Side-chain substitutions in an antibody Fv directed at a bacterial FlgD/Vpr Ig-like domain

The target is a bacterial FlgD/Vpr Ig-like domain-containing protein.

Target sequence: MEYDLSRSDVVSLTVVDLLGRQVRTLVFATQEPGRYMMVWDARDDAGQNLPSGMYLYRLRTGSSVLIKKMTLLK

Starting heavy (VH) and light (VL) chains, each numbered sequentially: VH: EVKLLESGPGLVQPSQTLSLTCTVSGFSPTFHIDSWVRQPPGKGLEWIAAIVEDVVFGYNSALKSRLSINRDTSKSQVFLKMNSLQTEDTAIYFCTRLDIKSIRKYWGPGTMVTVSS VL: DIQMTQSPPSLSASLGDKVTITCQASQDVSIFLAWYQQKPGKAPRQLIRYISTLALGTPSRFSGSGSGRDFSFSISNVASEDIASYYCLQLSGNGTFGAGTKLEIK

Co-folded model of the target and the binder:
């Protein structure tokens, strides 16, 4: 997951599955302007491996929300 | 307290375009996934499409070429458009919403669409 | 899309019976399997998600099991309010419902 910030903002980057479970928080912090790259290790917040399937990255910044689909193959 | 309500044309003719609206009330602005599901009379459920925020998650592959799902966050509405209607598209159309935070799935009562010449 | 083969298409049971419904996926759907109940004239209701997790308000006499491609749904101690159609749904990708199972009470 790559994203650009044009201004300093509170960033929340989470991973959810299609049945509604939020499985991982990747970022929850104030970030300065710049380009960011986050690599998800296919693990939940407890460190457990997640099964293959479709997942969604949810990036929330200030008033903006961006969604990206990803397929986890194992 | 959360209510979903589908609205649509009722009766339409073959080859016309179906436009359905799902209006959601009583829902606080949380992360959610919206979907459309249909059910032909006397038959089973068929998943049609889903949208997450402003991003189309996917369409039923058999229907994809005829479908468009969109939403208007300012009015809390989700739209389904289906081109080139056929009589086999006659069904009750349901909208659903999955609230990610509560992990609750809400359903509208459905709206009947009849495609008949 | 993934095909879901649900059986049987209908069941007739007596009060207090245990009934079992199966779904088989055309490919591995992992844990992304839910079960729905639809009473006549009503919208569907989710009973079970993630194969075996009861949704809020689902009585404990409902259960689910299975893995990968093969899944089962059971009702123990069938009651008159269980007259409904039941559907599996996979959501490992684009959704697919099974064809449904109509449960009738003798």
């Amino acid at each position: 997951m790559e994203y650009d910030l044009s201004r300093s903002d509170v960033v929340s980057l989470t991973v959810v599955d299609l049945l509604g479970r939020q499985v991982r928080t990747l970022v929850f912090a104030t970030q300065e302007p710049g380009r960011y790259m986050m690599v998800w290790d296919a693990r939940d917040d407890a460190g457990q491996n997640l099964p293959s399937g479709m997942y969604l990255y949810r990036l929330r910044t200030g008033s903006s929300v961006l969604i990206k689909k990803m397929t986890l193959l194992k | 307290e959360v209510k979903l309500l589908e609205s649509g044309p009722g009766l339409v003719q073959p080859s016309q375009t179906l436009s359905l609206t799902c209006t959601v009330s009583g829902f606080s602005p949380t992360f959610h996934i919206d979907s459309w599901v249909r059910q032909p009379p006397g038959k089973g459920l068929e998943w049609i499409a889903a949208i997450v925020e402003d991003v189309v998650f996917g369409y039923n592959s058999a229907l994809k070429s005829r479908l468009s799902i969109n939403r208007d966050t300012s009015k809390s509405q989700v739209f389904l458009k289906m081109n080139s209607l056929q009589t086999e598209d006659t069904a009750i159309y349901f909208c659903t919403r999955l609230d990610i935070k509560s992990i609750r799935k809400y359903w509208g009562p459905g709206t009947m669409v009849t495609v008949s010449s | 899309d993934i095909q879901m083969t649900q059986s049987p298409p209908s069941l007739s049971a007596s009060l207090g019976d245990k009934v079992t419904i199966t779904c088989q996926a055309s490919q591995d759907v992992s844990i992304f399997l839910a079960w729905y109940q639809q009473k006549p004239g009503k919208a569907p209701r989710q009973l079970i998600r993630y194969i075996s997790t009861l949704a809020l308000g689902t009585p404990s006499r409902f259960s689910g099991s299975g893995s990968g491609r093969d899944f089962s749904f059971s009702i123990s101690n069938v009651a008159s309010e269980d007259i409904a159609s039941y559907y599996c749904l996979q959501l490992s990708g684009n959704g697919t419902f099974g064809a449904g199972t109509k449960l009738e009470i003798k």

All structures and outcomes below are computed predictions for the interface, not measurements.

Trial 1. Heavy L98F and heavy I103L alter CDR-H3, where L98 rests against target loop residues L19 and G20 and I103 only grazes them. Computed binding goes down, so the starting design remains the incumbent, the best so far. The variant cannot be placed reliably on the target, leaving its contacts unknown. A phenyl ring may be too bulky so close to the loop backbone.

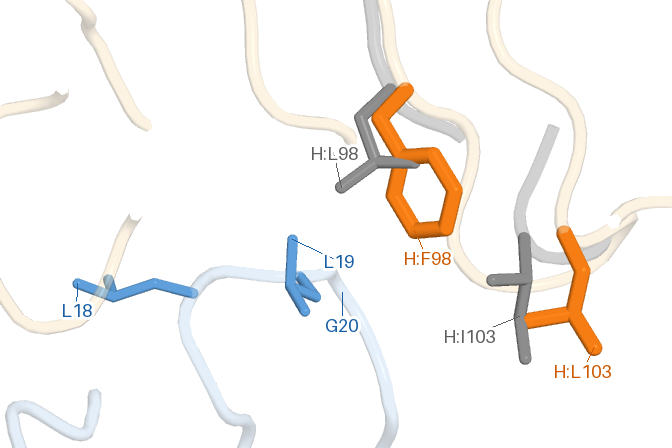
Heavy L98F and I103L are shown by target L18, L19 and G20, with old side chains gray, new ones orange and target residues blue. In every panel, a dashed line is a polar contact in that particular model; the text follows the consensus of the predictions, so the two can differ.

Trial 2. Heavy L98S is paired with light Y50I. L98 lies against target L19 and G20, while Y50, in CDR-L2, contacts target D17, L19 and R21 and hydrogen bonds to D17 and the R21 backbone. The pair is predicted to be deleterious, and its binding geometry is uncertain. Serine offers little nonpolar surface and isoleucine has no hydroxyl, so either could be responsible.

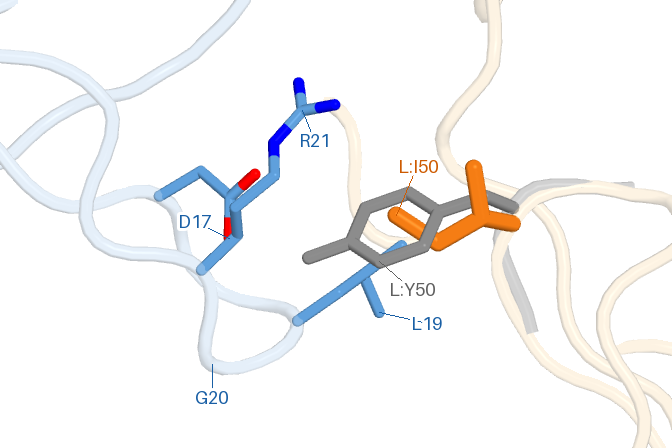
Light Y50I is shown with target D17, L19, G20 and R21.

Trial 3. Heavy E53F replaces a CDR-H2 glutamate that touches target V65 and I67, and light Y50L replaces the tyrosine bonded to target D17 and R21. The modelled interaction gets weaker, with no dependable arrangement of the complex. Both substitutions remove polar groups, which suggests that hydrophobic surface alone does not satisfy these sites.

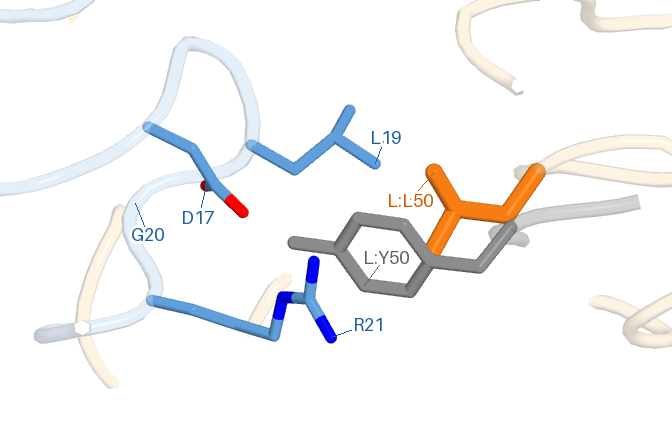
Light Y50L appears beside target D17, L19, G20 and R21.

Trial 4. Heavy V52K, light F32H and light Y50N are made together. V52 contacts target strand residues L56 and I67, F32 lies against target D17, L19, P51 and Y55, and Y50 bonds to target D17 and R21. The result is a predicted loss, without a trustworthy structure. Lysine probably brings an unwelcome charge to a nonpolar patch, while histidine and asparagine offer less hydrophobic cover for target L19.

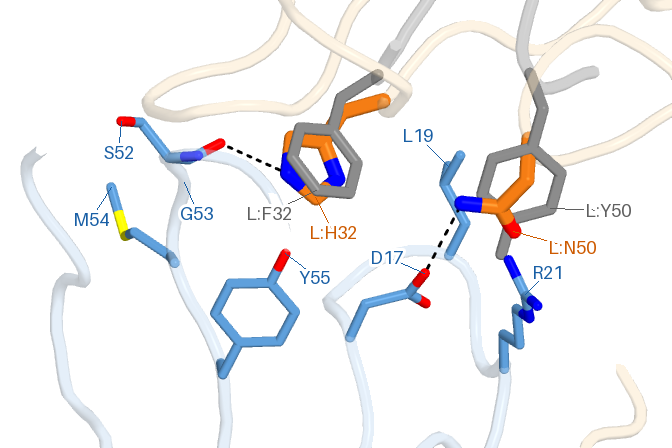
Light F32H and Y50N are drawn with target D17, L19, R21 and S52 through Y55.

Trial 5. Heavy F31L shrinks the CDR-H1 side chain that meets target V16, R58 and I67. With it come heavy I103D, at the margin of target L19 and G20, and light G93H, at the margin of target L18 and M54. This variant is expected to be a weaker binder, and its position on the target is unresolved. Leucine may cover the strands less well than a ring, though the added charge or the lost glycine could also matter.

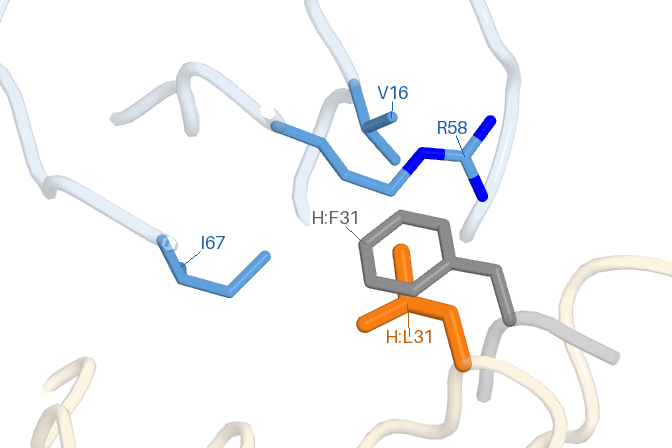
Heavy F31L is shown with target V16, R58 and I67.

Trial 6. Heavy F31W enlarges the ring against target V16, R58 and I67, while heavy V52A trims the side chain against target L56 and I67. Computed binding goes up, and both substitutions enter the incumbent. W31 keeps the old contacts and adds target L56, whereas A52 only brushes L56 and I67. Elsewhere, heavy I100 reaches target Q22, and heavy F57 loses a backbone hydrogen bond to target K69. The indole plausibly takes over surface that the valine vacates, although neither substitution is tested alone.

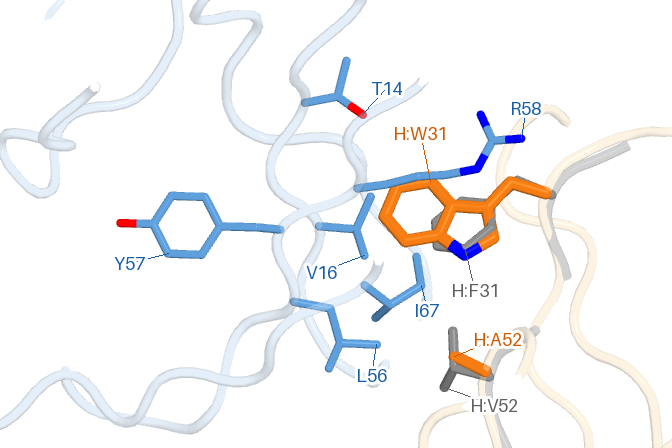
Heavy F31W and V52A are shown against target T14, V16, L56, Y57, R58 and I67.

Trial 7. Heavy L98P replaces the leucine against target L19, and light S92A changes a CDR-L3 residue whose backbone hydrogen bonds to that of target M54. A large loss is predicted, and the model settles on no reliable complex. Alanine can still make a backbone bond, so suspicion falls more on proline, which lacks an amide hydrogen and may distort CDR-H3.

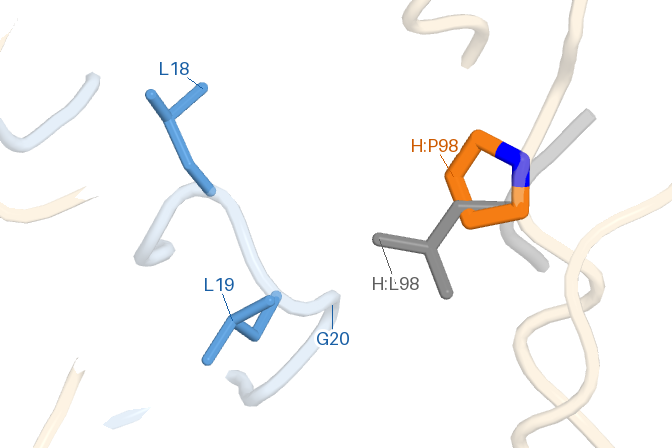
Heavy L98P appears with target L18, L19 and G20.

Trial 8. Light Y50F removes the hydroxyl from the tyrosine bonded to target D17 and R21, and light L91V shortens a side chain touching target L19. Despite their conservative nature, the substitutions are predicted to be deleterious. The new contacts cannot be read with confidence. Keeping the ring may not suffice without its hydrogen bonds, or valine may fall short of L19.

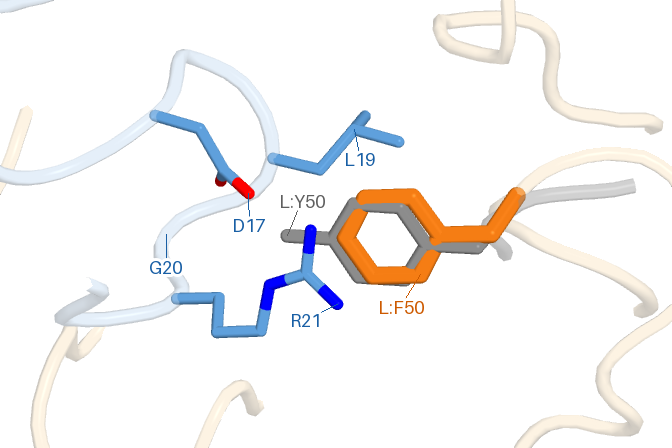
Light Y50F is drawn beside target D17, L19, G20 and R21.

Trial 9. Heavy F57Y adds a hydroxyl to a ring lying among target L18, M54, L56 and K69, and light L91Y enlarges the leucine beside target L19. The modelled interaction gets much weaker, and the docking is uncertain. A hydroxyl could be left without a partner in these largely nonpolar surroundings, and tyrosine may overfill the leucine's space.

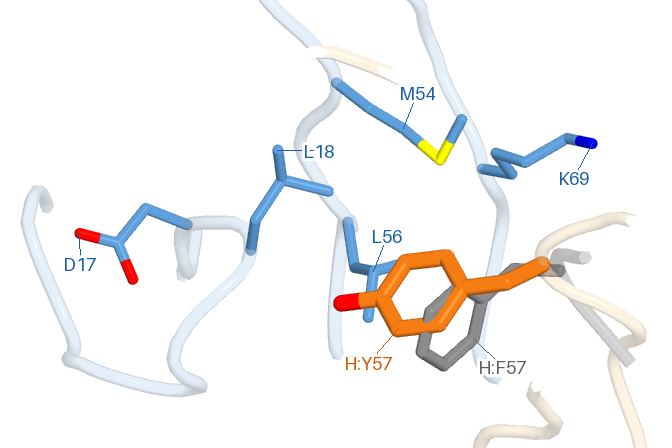
Heavy F57Y is shown among target D17, L18, M54, L56 and K69.

Trial 10. Heavy E53D shortens the acidic side chain along target V65 and I67, and light L91Y again replaces the leucine touching target L19. Computed binding goes down sharply, with no credible placement of the antibody. Light L91Y is common to this loss and the last, which implicates it without isolating it. Aspartate may also lack the reach of glutamate.

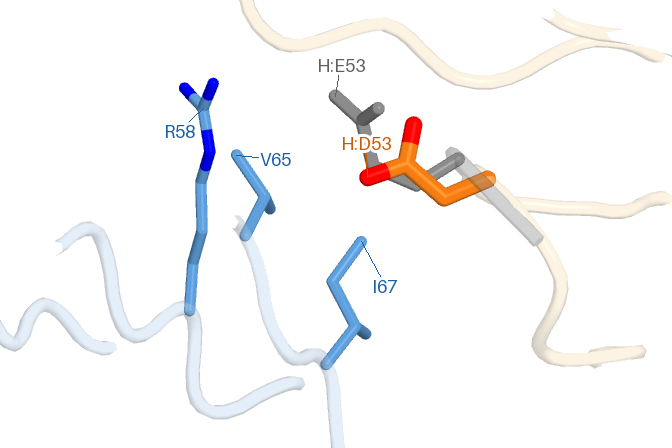
Heavy E53D is shown with target R58, V65 and I67.

Trial 11. Heavy W31F restores the smaller ring at target V16, L56, R58 and I67. Heavy V55E puts a charge where valine touches target I67, and heavy I100P replaces the isoleucine against target G20 and Q22. The combination is predicted to be strongly deleterious and yields no dependable structure. With alanine at heavy 52, phenylalanine may leave a gap, and the charge and the proline could each add to the cost.

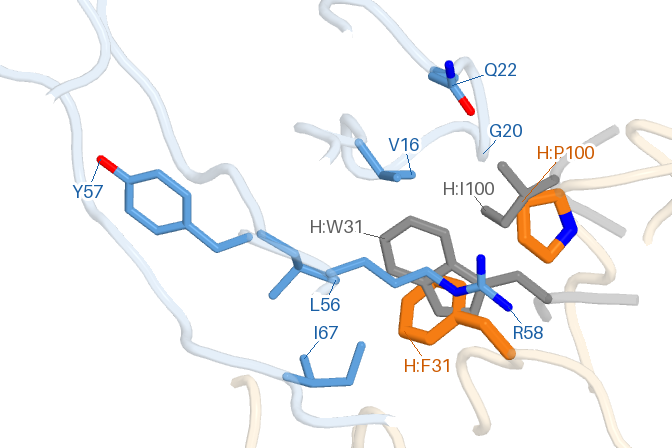
Heavy W31F and I100P are drawn with target V16, G20, Q22, L56, Y57, R58 and I67.

Trial 12. Heavy A52T and heavy I103R change two peripheral residues, with A52 skimming target L56 and I67 and I103 skimming target L19 and G20. This design is expected to be a stronger binder and becomes the incumbent. T52 makes firm contact with I67, R103 lightly touches G20, and heavy F57 loses contact with target M54. Threonine may refill some space beside heavy W31. The contacts do not explain what arginine contributes, if anything.

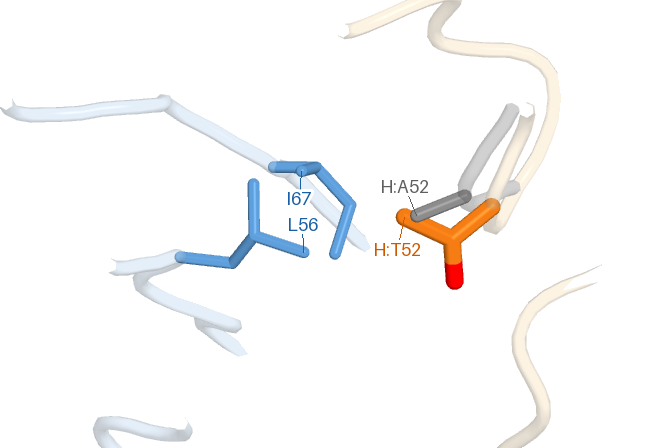
Heavy A52T appears beside target L56 and I67.

Trial 13. Heavy I100L moves the branch point of the side chain against target G20 and Q22, and light S92R lengthens the residue whose backbone bonds to target M54. The outcome is a large predicted loss. L100 keeps G20 but gives up Q22, R92 retains the backbone bond and adds target S52 and G53, and heavy E53 loses target V65. The arginine's added contacts may come at the price of a poorer fit elsewhere.

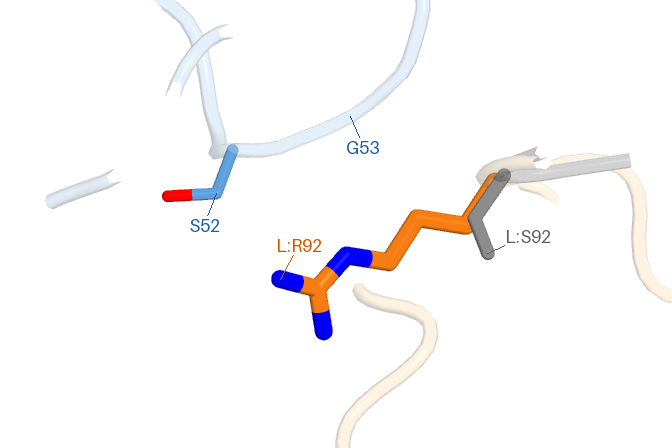
Light S92R is shown with target S52 and G53.

Trial 14. Heavy T52V restores the original valine where threonine touches target I67, and heavy L98I replaces the leucine against target L19 and G20 with its isomer. Computed binding goes down steeply. V52 contacts both L56 and I67, while I98 keeps L19 but loses G20. Heavy I33 gains target L18, and heavy F57 regains target M54. These mostly added contacts do not explain the loss.

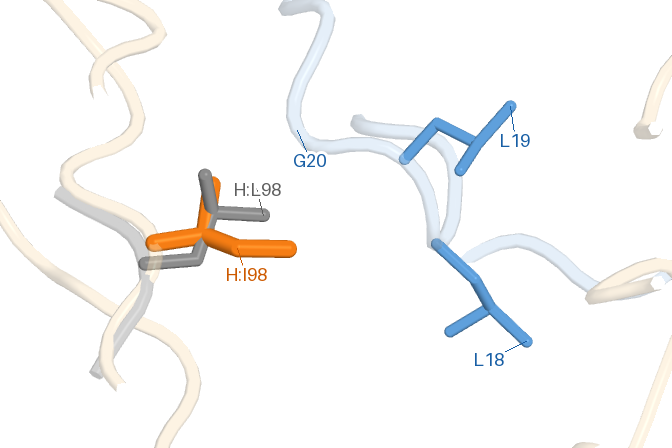
Heavy L98I is drawn against target L18, L19 and G20.

Trial 15. Heavy E53I, heavy L98F and light Y50R are combined. In the incumbent, E53 forms a salt bridge with target R58 and touches V65 and I67, L98 meets target L19 and G20, and Y50 bonds to target D17 and R21. The variant is expected to be a much weaker binder, and its contacts remain undetermined. Isoleucine cannot make the salt bridge, phenylalanine may crowd the loop, and arginine, though complementary to D17, could be repelled by R21.

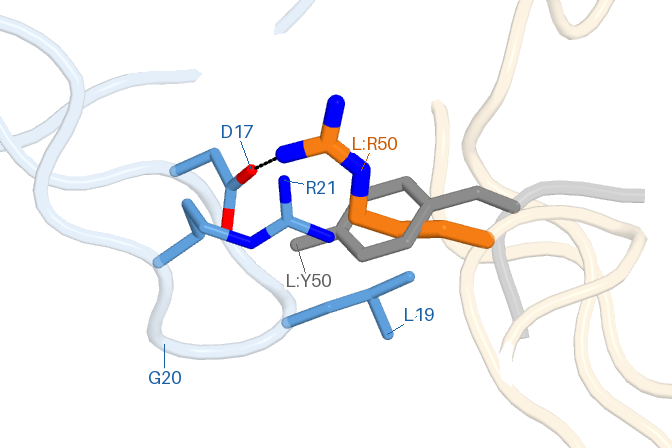
Light Y50R is shown with target D17, L19, G20 and R21.

Trial 16. Heavy L98V, heavy D99I and light I31N are made together. L98 lies against target L19 and G20, D99 has no consistent target contact, and I31 touches target P51. The set is predicted to be beneficial and is carried forward. The new side chains make only glancing contacts: V98 with target L18, L19 and G20, I99 with G20, and N31 with L19 and P51. Elsewhere, heavy K101 gains a backbone hydrogen bond to the G20 backbone, heavy I33 meets target L56, and heavy E53 lies against target R58, while light Y50 no longer rests against R21. CDR-H3 may be settling closer to the target loop, but no single substitution can be credited.

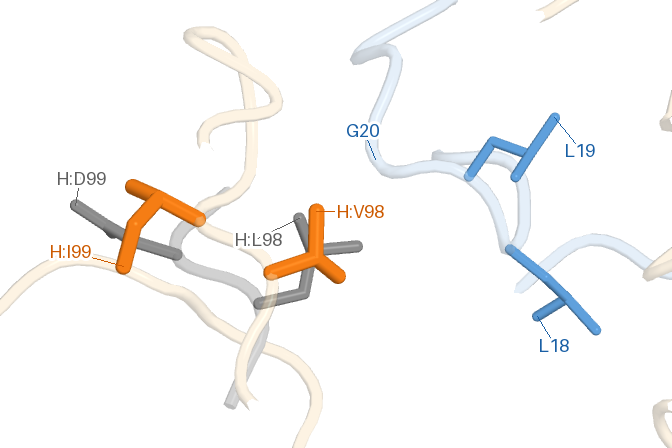
Heavy L98V and D99I are shown with target L18, L19 and G20.

The best design overall carries heavy F31W, V52T, L98V, D99I and I103R with light I31N. It has a confidently modelled interface and is expected to be a much stronger binder than the starting design.

Final sequences: VH: EVKLLESGPGLVQPSQTLSLTCTVSGFSPTWHIDSWVRQPPGKGLEWIAAITEDVVFGYNSALKSRLSINRDTSKSQVFLKMNSLQTEDTAIYFCTRVIIKSRRKYWGPGTMVTVSS VL: DIQMTQSPPSLSASLGDKVTITCQASQDVSNFLAWYQQKPGKAPRQLIRYISTLALGTPSRFSGSGSGRDFSFSISNVASEDIASYYCLQLSGNGTFGAGTKLEIK

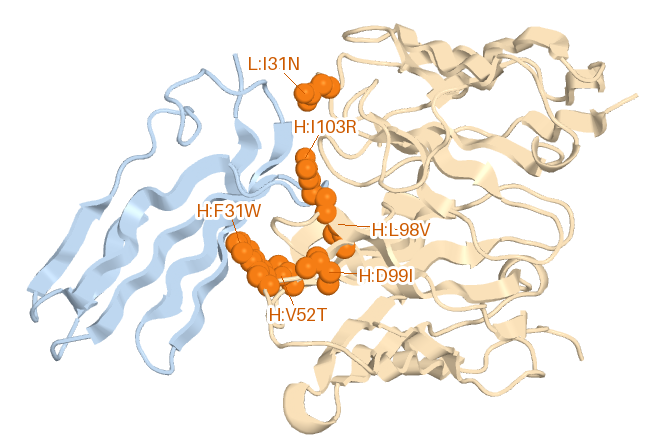
The final complex is shown with the target pale blue, the antibody pale orange and side chains that differ from the start as orange spheres.

On the target's strands, the predictions favor broad hydrophobic cover with a matching charge. Heavy 31 suits a large aromatic, with tryptophan spanning target T14, V16, R58 and I67, alongside a small residue such as threonine at heavy 52. Heavy I33, V55 and F57 supply nonpolar contact with target L18, L56 and I67, and glutamate at heavy 53 pairs with target R58.

Around the target loop at L18 through Q22, the predictions favor keeping tyrosine at light 50 for its hydrogen bonds to D17 and the R21 backbone, with light F32 and L91 against L19. In CDR-H3 they favor the combination of heavy V98, I99, I100 and R103. Backbone hydrogen bonds from heavy F57, heavy K101 and light S92 to target K69, G20 and M54, respectively, complete the interface.

The predictions disfavor replacing light Y50 or heavy E53, adding bulk at heavy 98 or light 91 and 92, putting proline in CDR-H3, and placing charge at heavy 52 or 55. Because every trial changes several residues, these preferences are inferences from combinations.